# Mutating a nanobody against a DUF4352 protein

The target, a DUF4352 domain-containing protein from Pseudomonadota: MRWRSAIALLVLVPCTMAAVGWRDLRELRRGLELQAIDVAAAGTADGTANGAADAAANGGANYNDARIELVGLRAIPFEPGLPEDRTFLRARLVVEPQHPNTQWLDCTIRVVDFAGRAWTDIDPVPRLVRRTLARPGEAEGTGCKGLAVTQAKPGSKVVIDAYYLVPRRVLDDLHVTMSTMDGRPAYLRFPKSPAQ

The starting binder, a 123-residue nanobody: QWQLVESGGGLVQAGGSLRLSCTASGFTYPIDFMGWYRQTAGNEREWVAFITRGGSTEYADSVKGRFTISRDNAKNTVYLQMNSLKPEDTAVYYCAAVFVYDILKLRAGGYYWGQGTPVTVSS

This is the structural model for those sequences.
Amino acid sequence: MRWRSAIALLVLVPCTMAAVGWRDLRELRRGLELQAIDVAAAGTADGTANGAADAAANGGANYNDARIELVGLRAIPFEPGLPEDRTFLRARLVVEPQHPNTQWLDCTIRVVDFAGRAWTDIDPVPRLVRRTLARPGEAEGTGCKGLAVTQAKPGSKVVIDAYYLVPRRVLDDLHVTMSTMDGRPAYLRFPKSPAQ
Amino acid sequence: QWQLVESGGGLVQAGGSLRLSCTASGFTYPIDFMGWYRQTAGNEREWVAFITRGGSTEYADSVKGRFTISRDNAKNTVYLQMNSLKPEDTAVYYCAAVFVYDILKLRAGGYYWGQGTPVTVSS
């Protein structure tokens, strides 16, 4: 009895730990951005996307049952009291959901440099910064986790504004990423910023 | 070559008015917004007012209701109407022209400064 119980523990415990570890690793991978879906640059019509996203002529893609385009990436050094090596950045996206979708509650939009450093959006953002980064006549966008996205009617377009405080020197070498929990480990990677 | 030419500074008694102007020229692209900063000896430059290309304005609390900024986009000129001037408004006033860095359109950004125009408000 005790000998057979000891053998069962020596086999069962490692097997259950392996099974639990495999499940935890799988859940961890689903929470990470591991599989880039590269969005084609504007002016490139390429339908070579594998599964989760389609290349579009205007730098858009399909992801999470929505069409998503990066339509603006604008920055200024605005606050004279900030260190000279920092700037505010706004990423503007347009999301066209096919249906209401609560998975947008886990939406993440990041700015990433070529070394793999990532910045998440900031809140609050000074009103003067928001007005400065806006184009004339441009309405402010919303967050990607908000009700405007999660409850959007089919075919409607939702404007997303995300703001970042980044080192000024990365402006020449950064790109925008977007993902949701359901879409991860797959994530959208928009074209890198052009060199200055 | 770009230029920012400020004018309208000078000596005025408290309660008086001055109108500053700043004309931008030689810039390759339209200026996204223009504004005014001021600086007293031994202090950092203080923001005064901004106007965006779309005509939206913002003011520092210390000048709200007394100063009015306006812009002629066709001439790349900004005006600062300063009314009810106080001795604490005494400073060198700097024009700023600001370009938003537009990464997707390969357009450089930055701040560009005038040489400054002195304003003295006597008590």

The site comprises a target strand (L70 to I76), the loop after it (P77 to P80), and a helical patch bearing R127, L128, R131 and T132. The binder's CDR3 pairs with the strand through backbone hydrogen bonds, while CDR2 faces the helix.

Every structure and effect described here is computed rather than measured. Numbering is sequential along each chain, following no antibody scheme. Each design is made from the incumbent, the best design so far.

## L106->I/R107->H

Problem: In the binder's CDR3, L106 grazes target P194, and R107 sits near the similarly charged target R74. What is the expected affinity change for L106->I/R107->H?

Solution: A large predicted decrease, with no reliable bound pose. Easing charge repulsion might seem helpful, so the original contacts do not explain the loss.

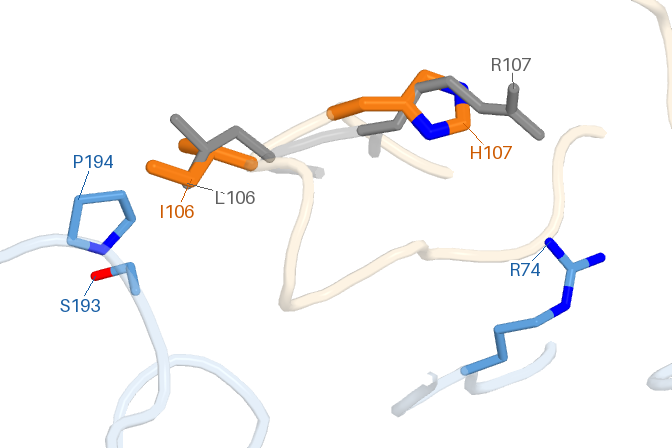
L106->I/R107->H beside target R74, S193 and P194, with old side chains gray, new ones orange and target residues blue. Throughout, dashed lines are the polar contacts of just the one model drawn; the description keeps to bonds found in a majority of the models.

## F99->I/V100->F

Problem: Binder F99 has no lasting target contact, while its CDR3 neighbor V100 rests against target R74 and T132. Would F99->I/V100->F be predicted to bind more weakly than the incumbent, or more strongly?

Solution: Much more weakly, by prediction, and its placement is uncertain. A phenyl ring may not fit where valine sits, although either mutation could be responsible.

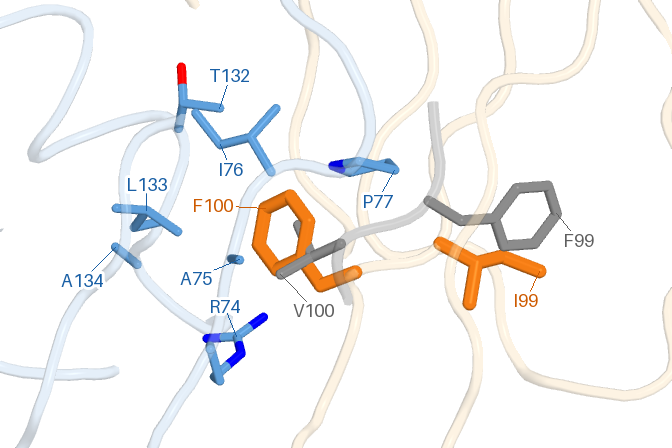
F99->I/V100->F with target R74, I76 and T132.

## L104->Y

Problem: Binder L104, in CDR3, lies against L70, G72 and L73 of the target strand. Does L104->Y sacrifice predicted binding strength?

Solution: Yes, a great deal, and no convincing complex emerges. This nonpolar patch probably suits leucine better than a larger, rigid ring with a polar tip.

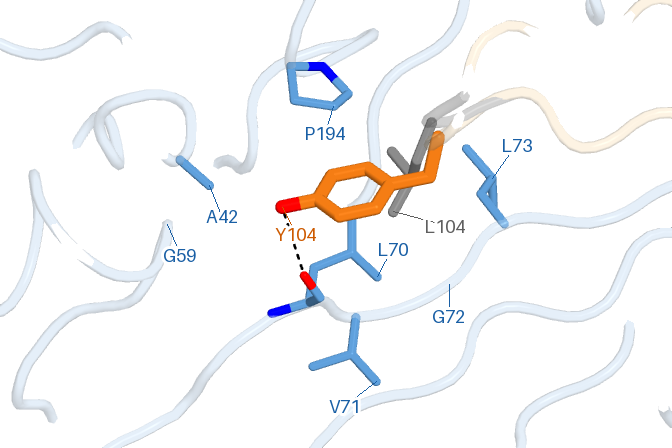
L104->Y with target L70, G72 and L73.

## D32->P

Problem: Binder D32, in CDR1, only brushes target R74. Explain what D32->P does to modelled binding.

Solution: It severely impairs modelled binding and leaves the pose unresolved. So slight a contact hardly explains this; proline may distort the loop, or the negative charge may matter near arginine.

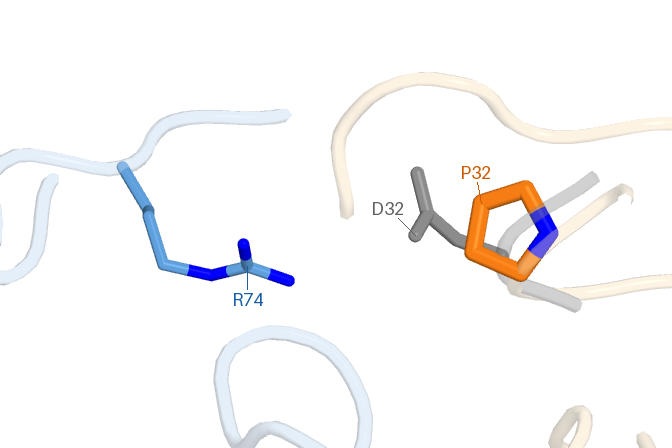
D32->P laid onto the incumbent's pose, near target R74.

## F99->P/V100->L

Problem: Binder V100 contacts target R74 and T132, whereas F99 has no consistent partner. What is the expected affinity change for F99->P/V100->L?

Solution: A large computed decrease, without a dependable pose. Proline could reshape CDR3 and leucine could crowd the interface, but their effects cannot be separated.

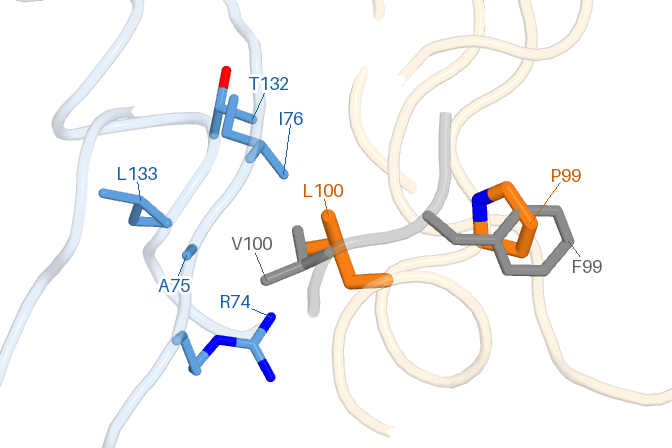
F99->P/V100->L overlaid on the incumbent's pose, with target R74, I76 and T132.

## V98->L/L104->F

Problem: In CDR3, binder V98 makes no stable contact, and L104 covers target L70, G72 and L73. Would V98->L/L104->F be expected to bind more weakly or more strongly?

Solution: More weakly, the prediction suggests, and the binding geometry is unclear. A ring at 104 may again fit poorly, though the mutation at 98 could contribute.

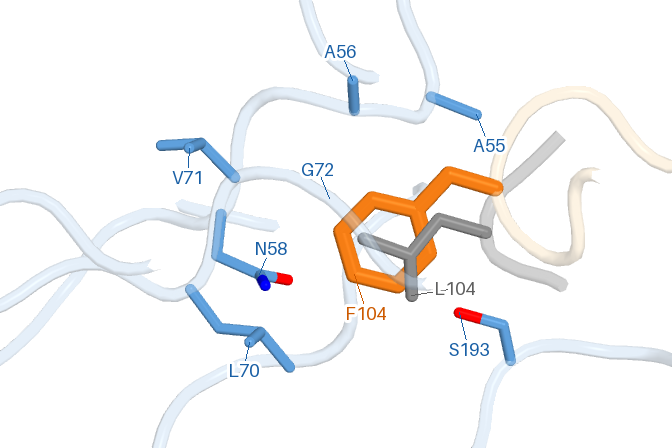
L104->F with target L70, V71 and G72.

## R53->M/I103->T

Problem: Binder R53, in CDR2, leans on target P136. Binder I103, in CDR3, meets target L73 through both packing and a backbone hydrogen bond. Does R53->M/I103->T sacrifice predicted strength?

Solution: Yes, heavily, and the binder cannot be placed with confidence. Threonine can still make backbone bonds but offers less nonpolar surface, which is one possible cause alongside the loss of arginine.

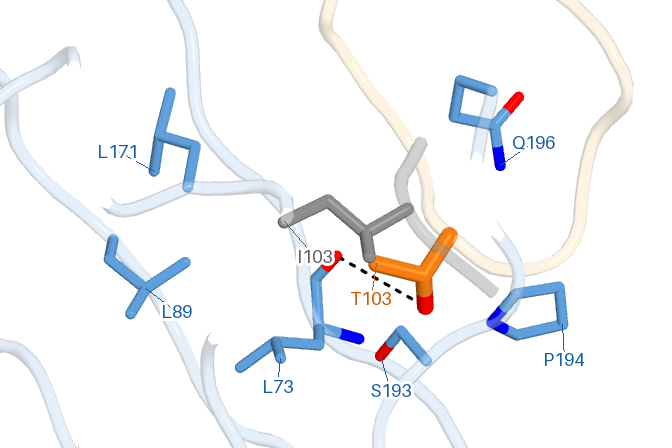
I103->T with target L73, L89 and L171.

## E58->D/V100->T

Problem: Binder E58, in CDR2, forms salt bridges with target R127 and R131 and lies against L128 and R131. Binder V100 meets target R74 and T132. Explain what E58->D/V100->T does to predicted binding.

Solution: It impairs predicted binding, leaving no trustworthy pose. Both mutations look conservative, yet aspartate may fall short of the arginines, and threonine's hydroxyl may be unwelcome where a methyl group was.

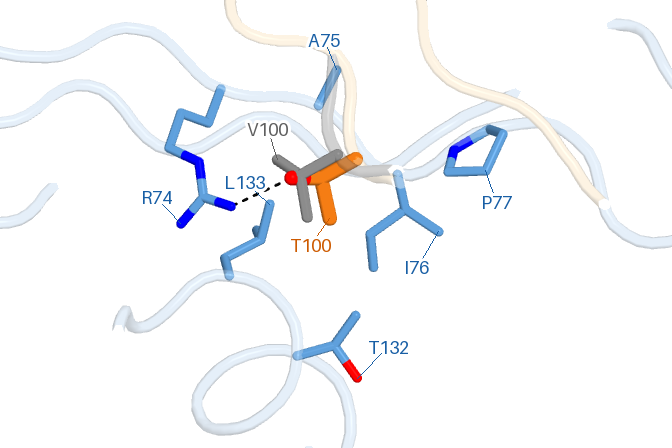
V100->T with target R74, I76 and T132.

## D102->F

Problem: Binder D102, in CDR3, makes salt bridges with target R74 and R135. What is the expected affinity change for D102->F?

Solution: A steep decrease is expected, and no clear pose remains. Phenylalanine cannot pair with either positive charge, so this lone mutation suggests that the salt bridges are an important anchor.

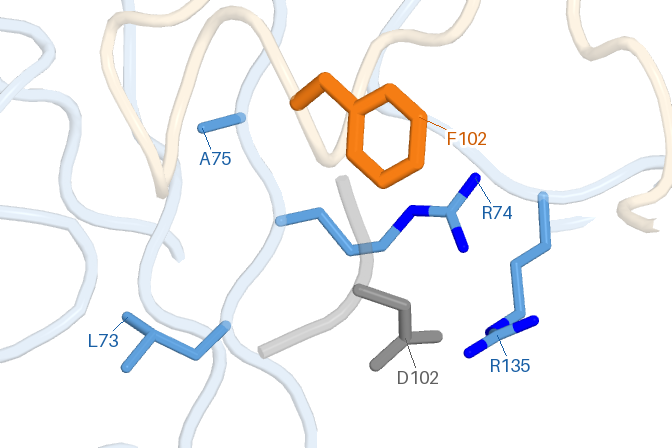
D102->F superimposed on the incumbent's pose, with target R74 and R135.

## G54->Q/V100->H

Problem: Binder G54, in CDR2, skims target P136, while V100 sits against target R74 and T132. Would G54->Q/V100->H be modelled as a weaker binder or a stronger one?

Solution: Far weaker, as modelled, with a doubtful placement. Every replacement of V100 so far accompanies a loss, hinting that a small nonpolar residue belongs there, but each comes with a second mutation.

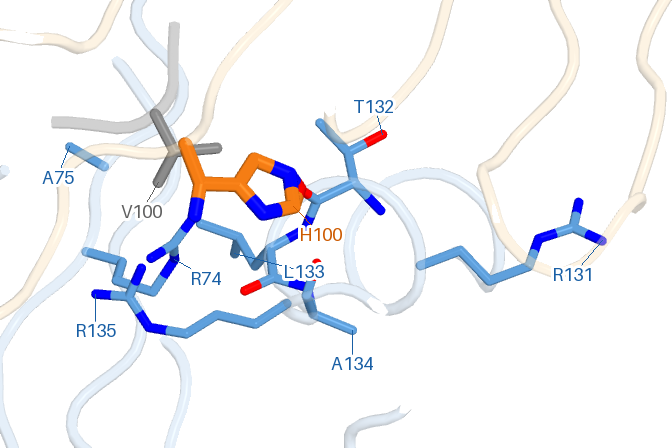
V100->H with target R74, T132 and L133.

## R53->S/Y111->P

Problem: Binder R53 contacts target P136. Binder Y111, in CDR3, rests on target P77 and F78 and hydrogen-bonds to the F78 backbone. Does R53->S/Y111->P sacrifice computed strength?

Solution: Yes, severely, and no reliable complex appears. Both side chains shrink, probably removing packing, and proline may also disturb the backbone. The starting design is still the incumbent.

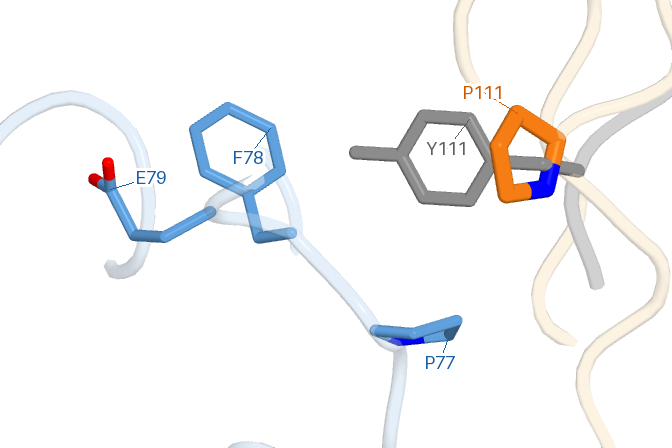
Y111->P laid onto the incumbent's pose, with target P77, F78 and E79.

## T52->N

Problem: Binder T52, in CDR2, makes only glancing contact with target R131. Explain what T52->N does to predicted binding.

Solution: It enhances predicted binding, and this design becomes the incumbent. N52 has no persistent target contact here, so the contacts leave the gain unexplained.

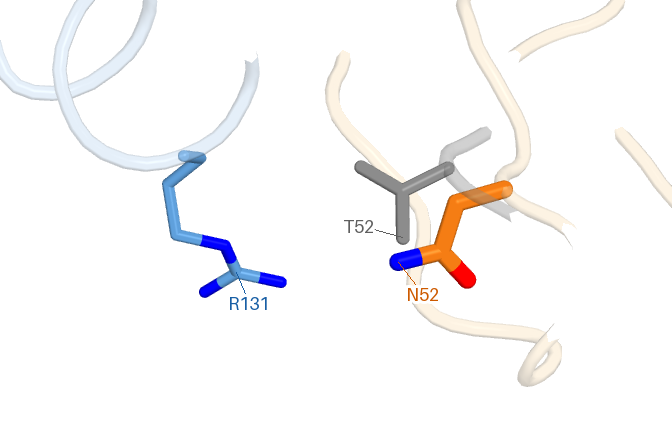
T52->N near target R131.

## L104->W

Problem: In the incumbent, binder L104 lies along target L70, V71, G72 and L73. What is the expected affinity change for L104->W?

Solution: A predicted decrease, so leucine stays. Tryptophan keeps target L70, G72 and L73, loses V71, and reaches S193 and P194. Wider contact need not mean better fit: the large ring probably sits less snugly on the strand.

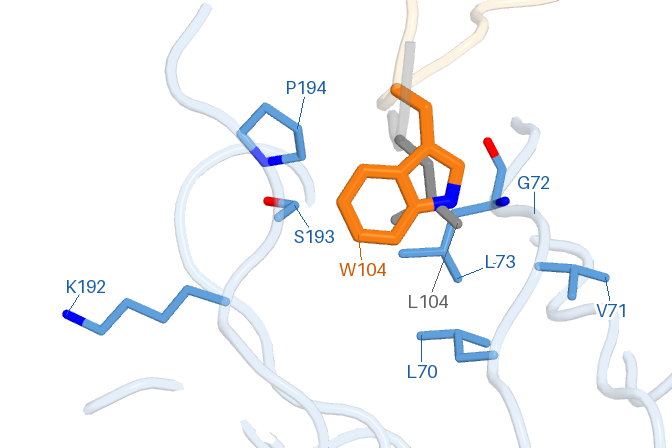
L104->W with target L70 to L73, S193 and P194.

## T57->E/Y111->M

Problem: Binder T57, in CDR2, grazes target R131. Binder Y111 contacts target P77 and F78, with a hydrogen bond to the latter's backbone. Would T57->E/Y111->M be predicted to bind more weakly or more strongly?

Solution: More strongly, by prediction, and both mutations carry forward. M111 keeps the packing without the hydrogen bond, E57 still only grazes R131, and binder Y37 loses contact with target P80. Flexible methionine may suit the loop, or glutamate may complement the positive helix; neither is tested alone.

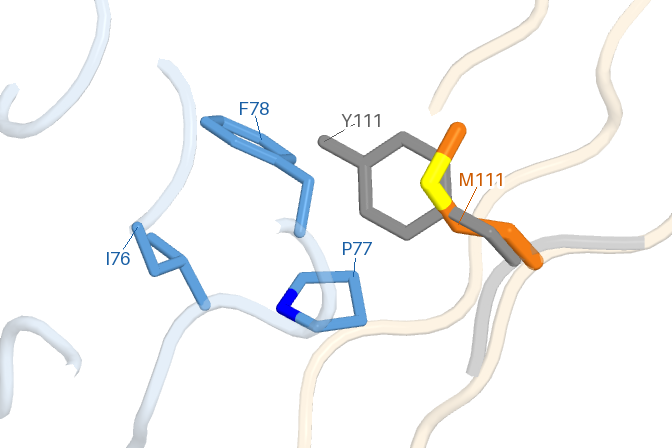
Y111->M with target I76, P77 and F78.

## L104->Q

Problem: Binder L104 now rests on target L70, G72 and L73. Does L104->Q sacrifice modelled binding strength?

Solution: Yes, a great deal, so the incumbent stands. Glutamine touches the same residues and adds a hydrogen bond to the G72 backbone, while binder Y101 loses contact with target I76. The new bond probably cannot repay the cost of burying an amide in place of a hydrocarbon.

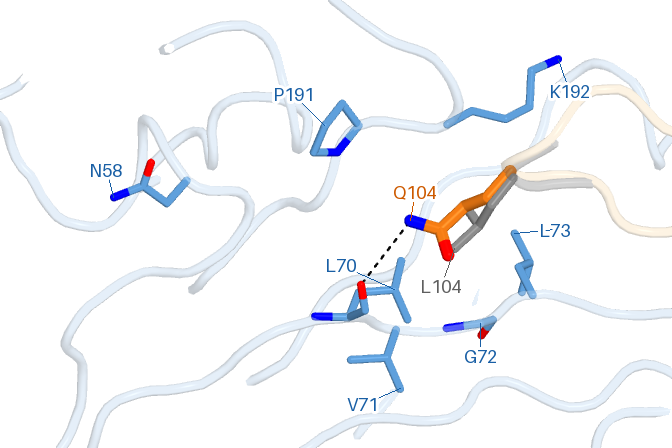
L104->Q with target L70, G72 and L73.

## E57->Y

Problem: Binder E57 lies at the interface's edge, just brushing target R131. Explain what E57->Y does to predicted binding.

Solution: It leaves predicted binding about unchanged, and E57 is retained. Tyrosine likewise only brushes R131, and binder Y101 loses its packing against target L171. Position 57 appears tolerant, with little need for a negative charge.

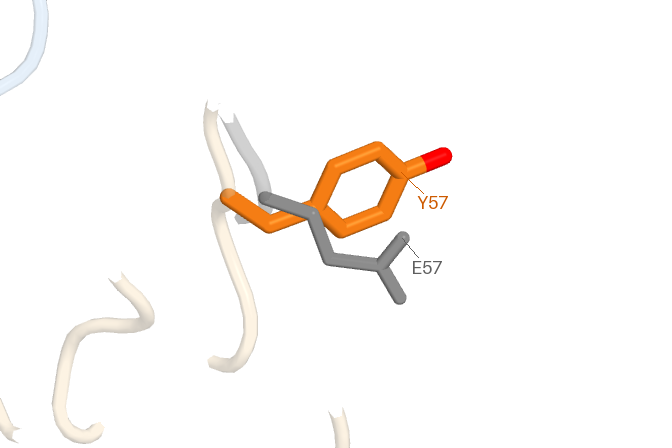
E57->Y, with no target residue close enough to draw.

## F33->L/S56->D

Problem: Binder F33, in CDR1, lies against target T132, and binder S56, in CDR2, hydrogen-bonds to target R131. What is the expected affinity change for F33->L/S56->D?

Solution: A large predicted increase, making this the incumbent. L33 contacts target F78 and L128, while D56 forms salt bridges with target R127 and R131 and packs against the latter.

Neighbors adjust too. Binder N52 now touches target L128 and hydrogen-bonds to T132, and framework W47 shifts from target L128 to P80. Binder E58 gives up its salt bridge to R127 and its packing with R131. Better charge pairing and a smaller residue at 33 plausibly let the helix settle against the binder, though the credit cannot be divided.

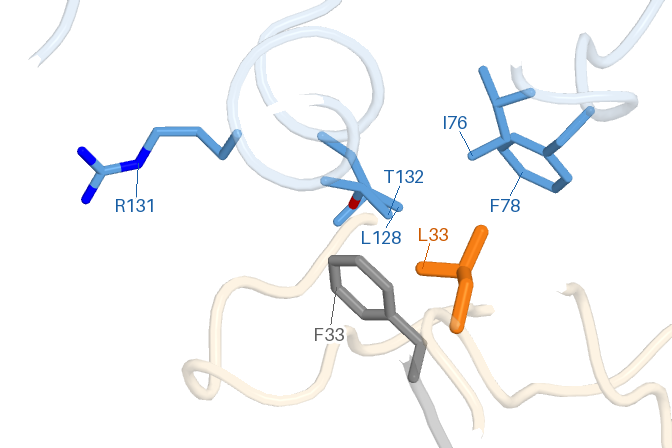
F33->L with target F78, L128 and T132.

## L33->Y/I103->F

Problem: Binder L33 touches target F78 and L128. Binder I103 pairs with the backbone of target L73 and contacts L73, L171 and Q196. Would L33->Y/I103->F be expected to bind more weakly or more strongly?

Solution: Far more weakly, as computed, so neither mutation is kept. Y33 meets target I76, L128 and T132 but loses F78. F103 keeps the backbone bond and trades target Q196 for R74, A75, L174 and S193. Binder L104 gains target V71, while N52 loses its packing against target L128 and T132. The added bulk of either ring may push CDR2 out of its close fit with the helix.

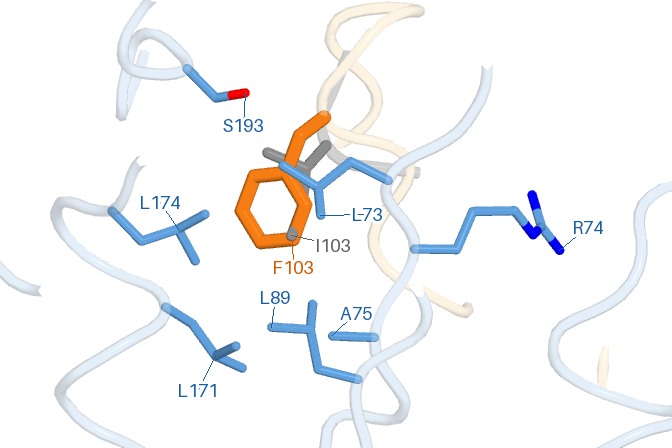
I103->F with target L73, R74, A75, L171, L174 and S193.

## What this target wants from a binder

The best design carries F33->L/T52->N/S56->D/T57->E/Y111->M. It has a confidently modelled interface and is predicted to bind far better than the start.

Its sequence: QWQLVESGGGLVQAGGSLRLSCTASGFTYPIDLMGWYRQTAGNEREWVAFINRGGDEEYADSVKGRFTISRDNAKNTVYLQMNSLKPEDTAVYYCAAVFVYDILKLRAGGMYWGQGTPVTVSS

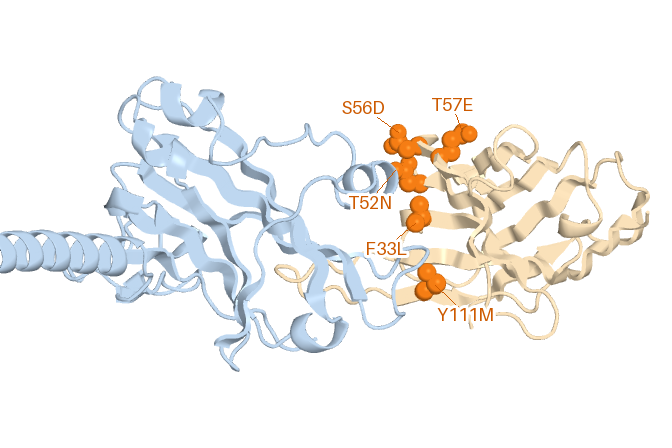
The whole final complex, with the target pale blue, the binder pale orange and side chains that differ from the start as orange spheres.

The predictions favor a CDR3 that pairs with the target strand, with binder Y101 and I103 bonding to the backbones of target A75 and L73. They favor an acid at binder 102 for target R74 and R135, and leucine at 104 over aromatic or polar replacements. Valine at 100 and isoleucine at 103 also look preferable, on the weaker evidence of paired mutations.

At the helix, the favored arrangement has binder D56 pairing with target R127 and R131, N52 hydrogen-bonding to target T132, and a modest nonpolar residue, L33, contacting target F78 and L128. Methionine at binder 111 suffices to cover F78, and position 57 accepts glutamate or tyrosine.

The predictions argue against removing the acid at 102, placing proline at 32 and perhaps at 99 or 111, and enlarging the aliphatic interface residues merely to touch more of the target.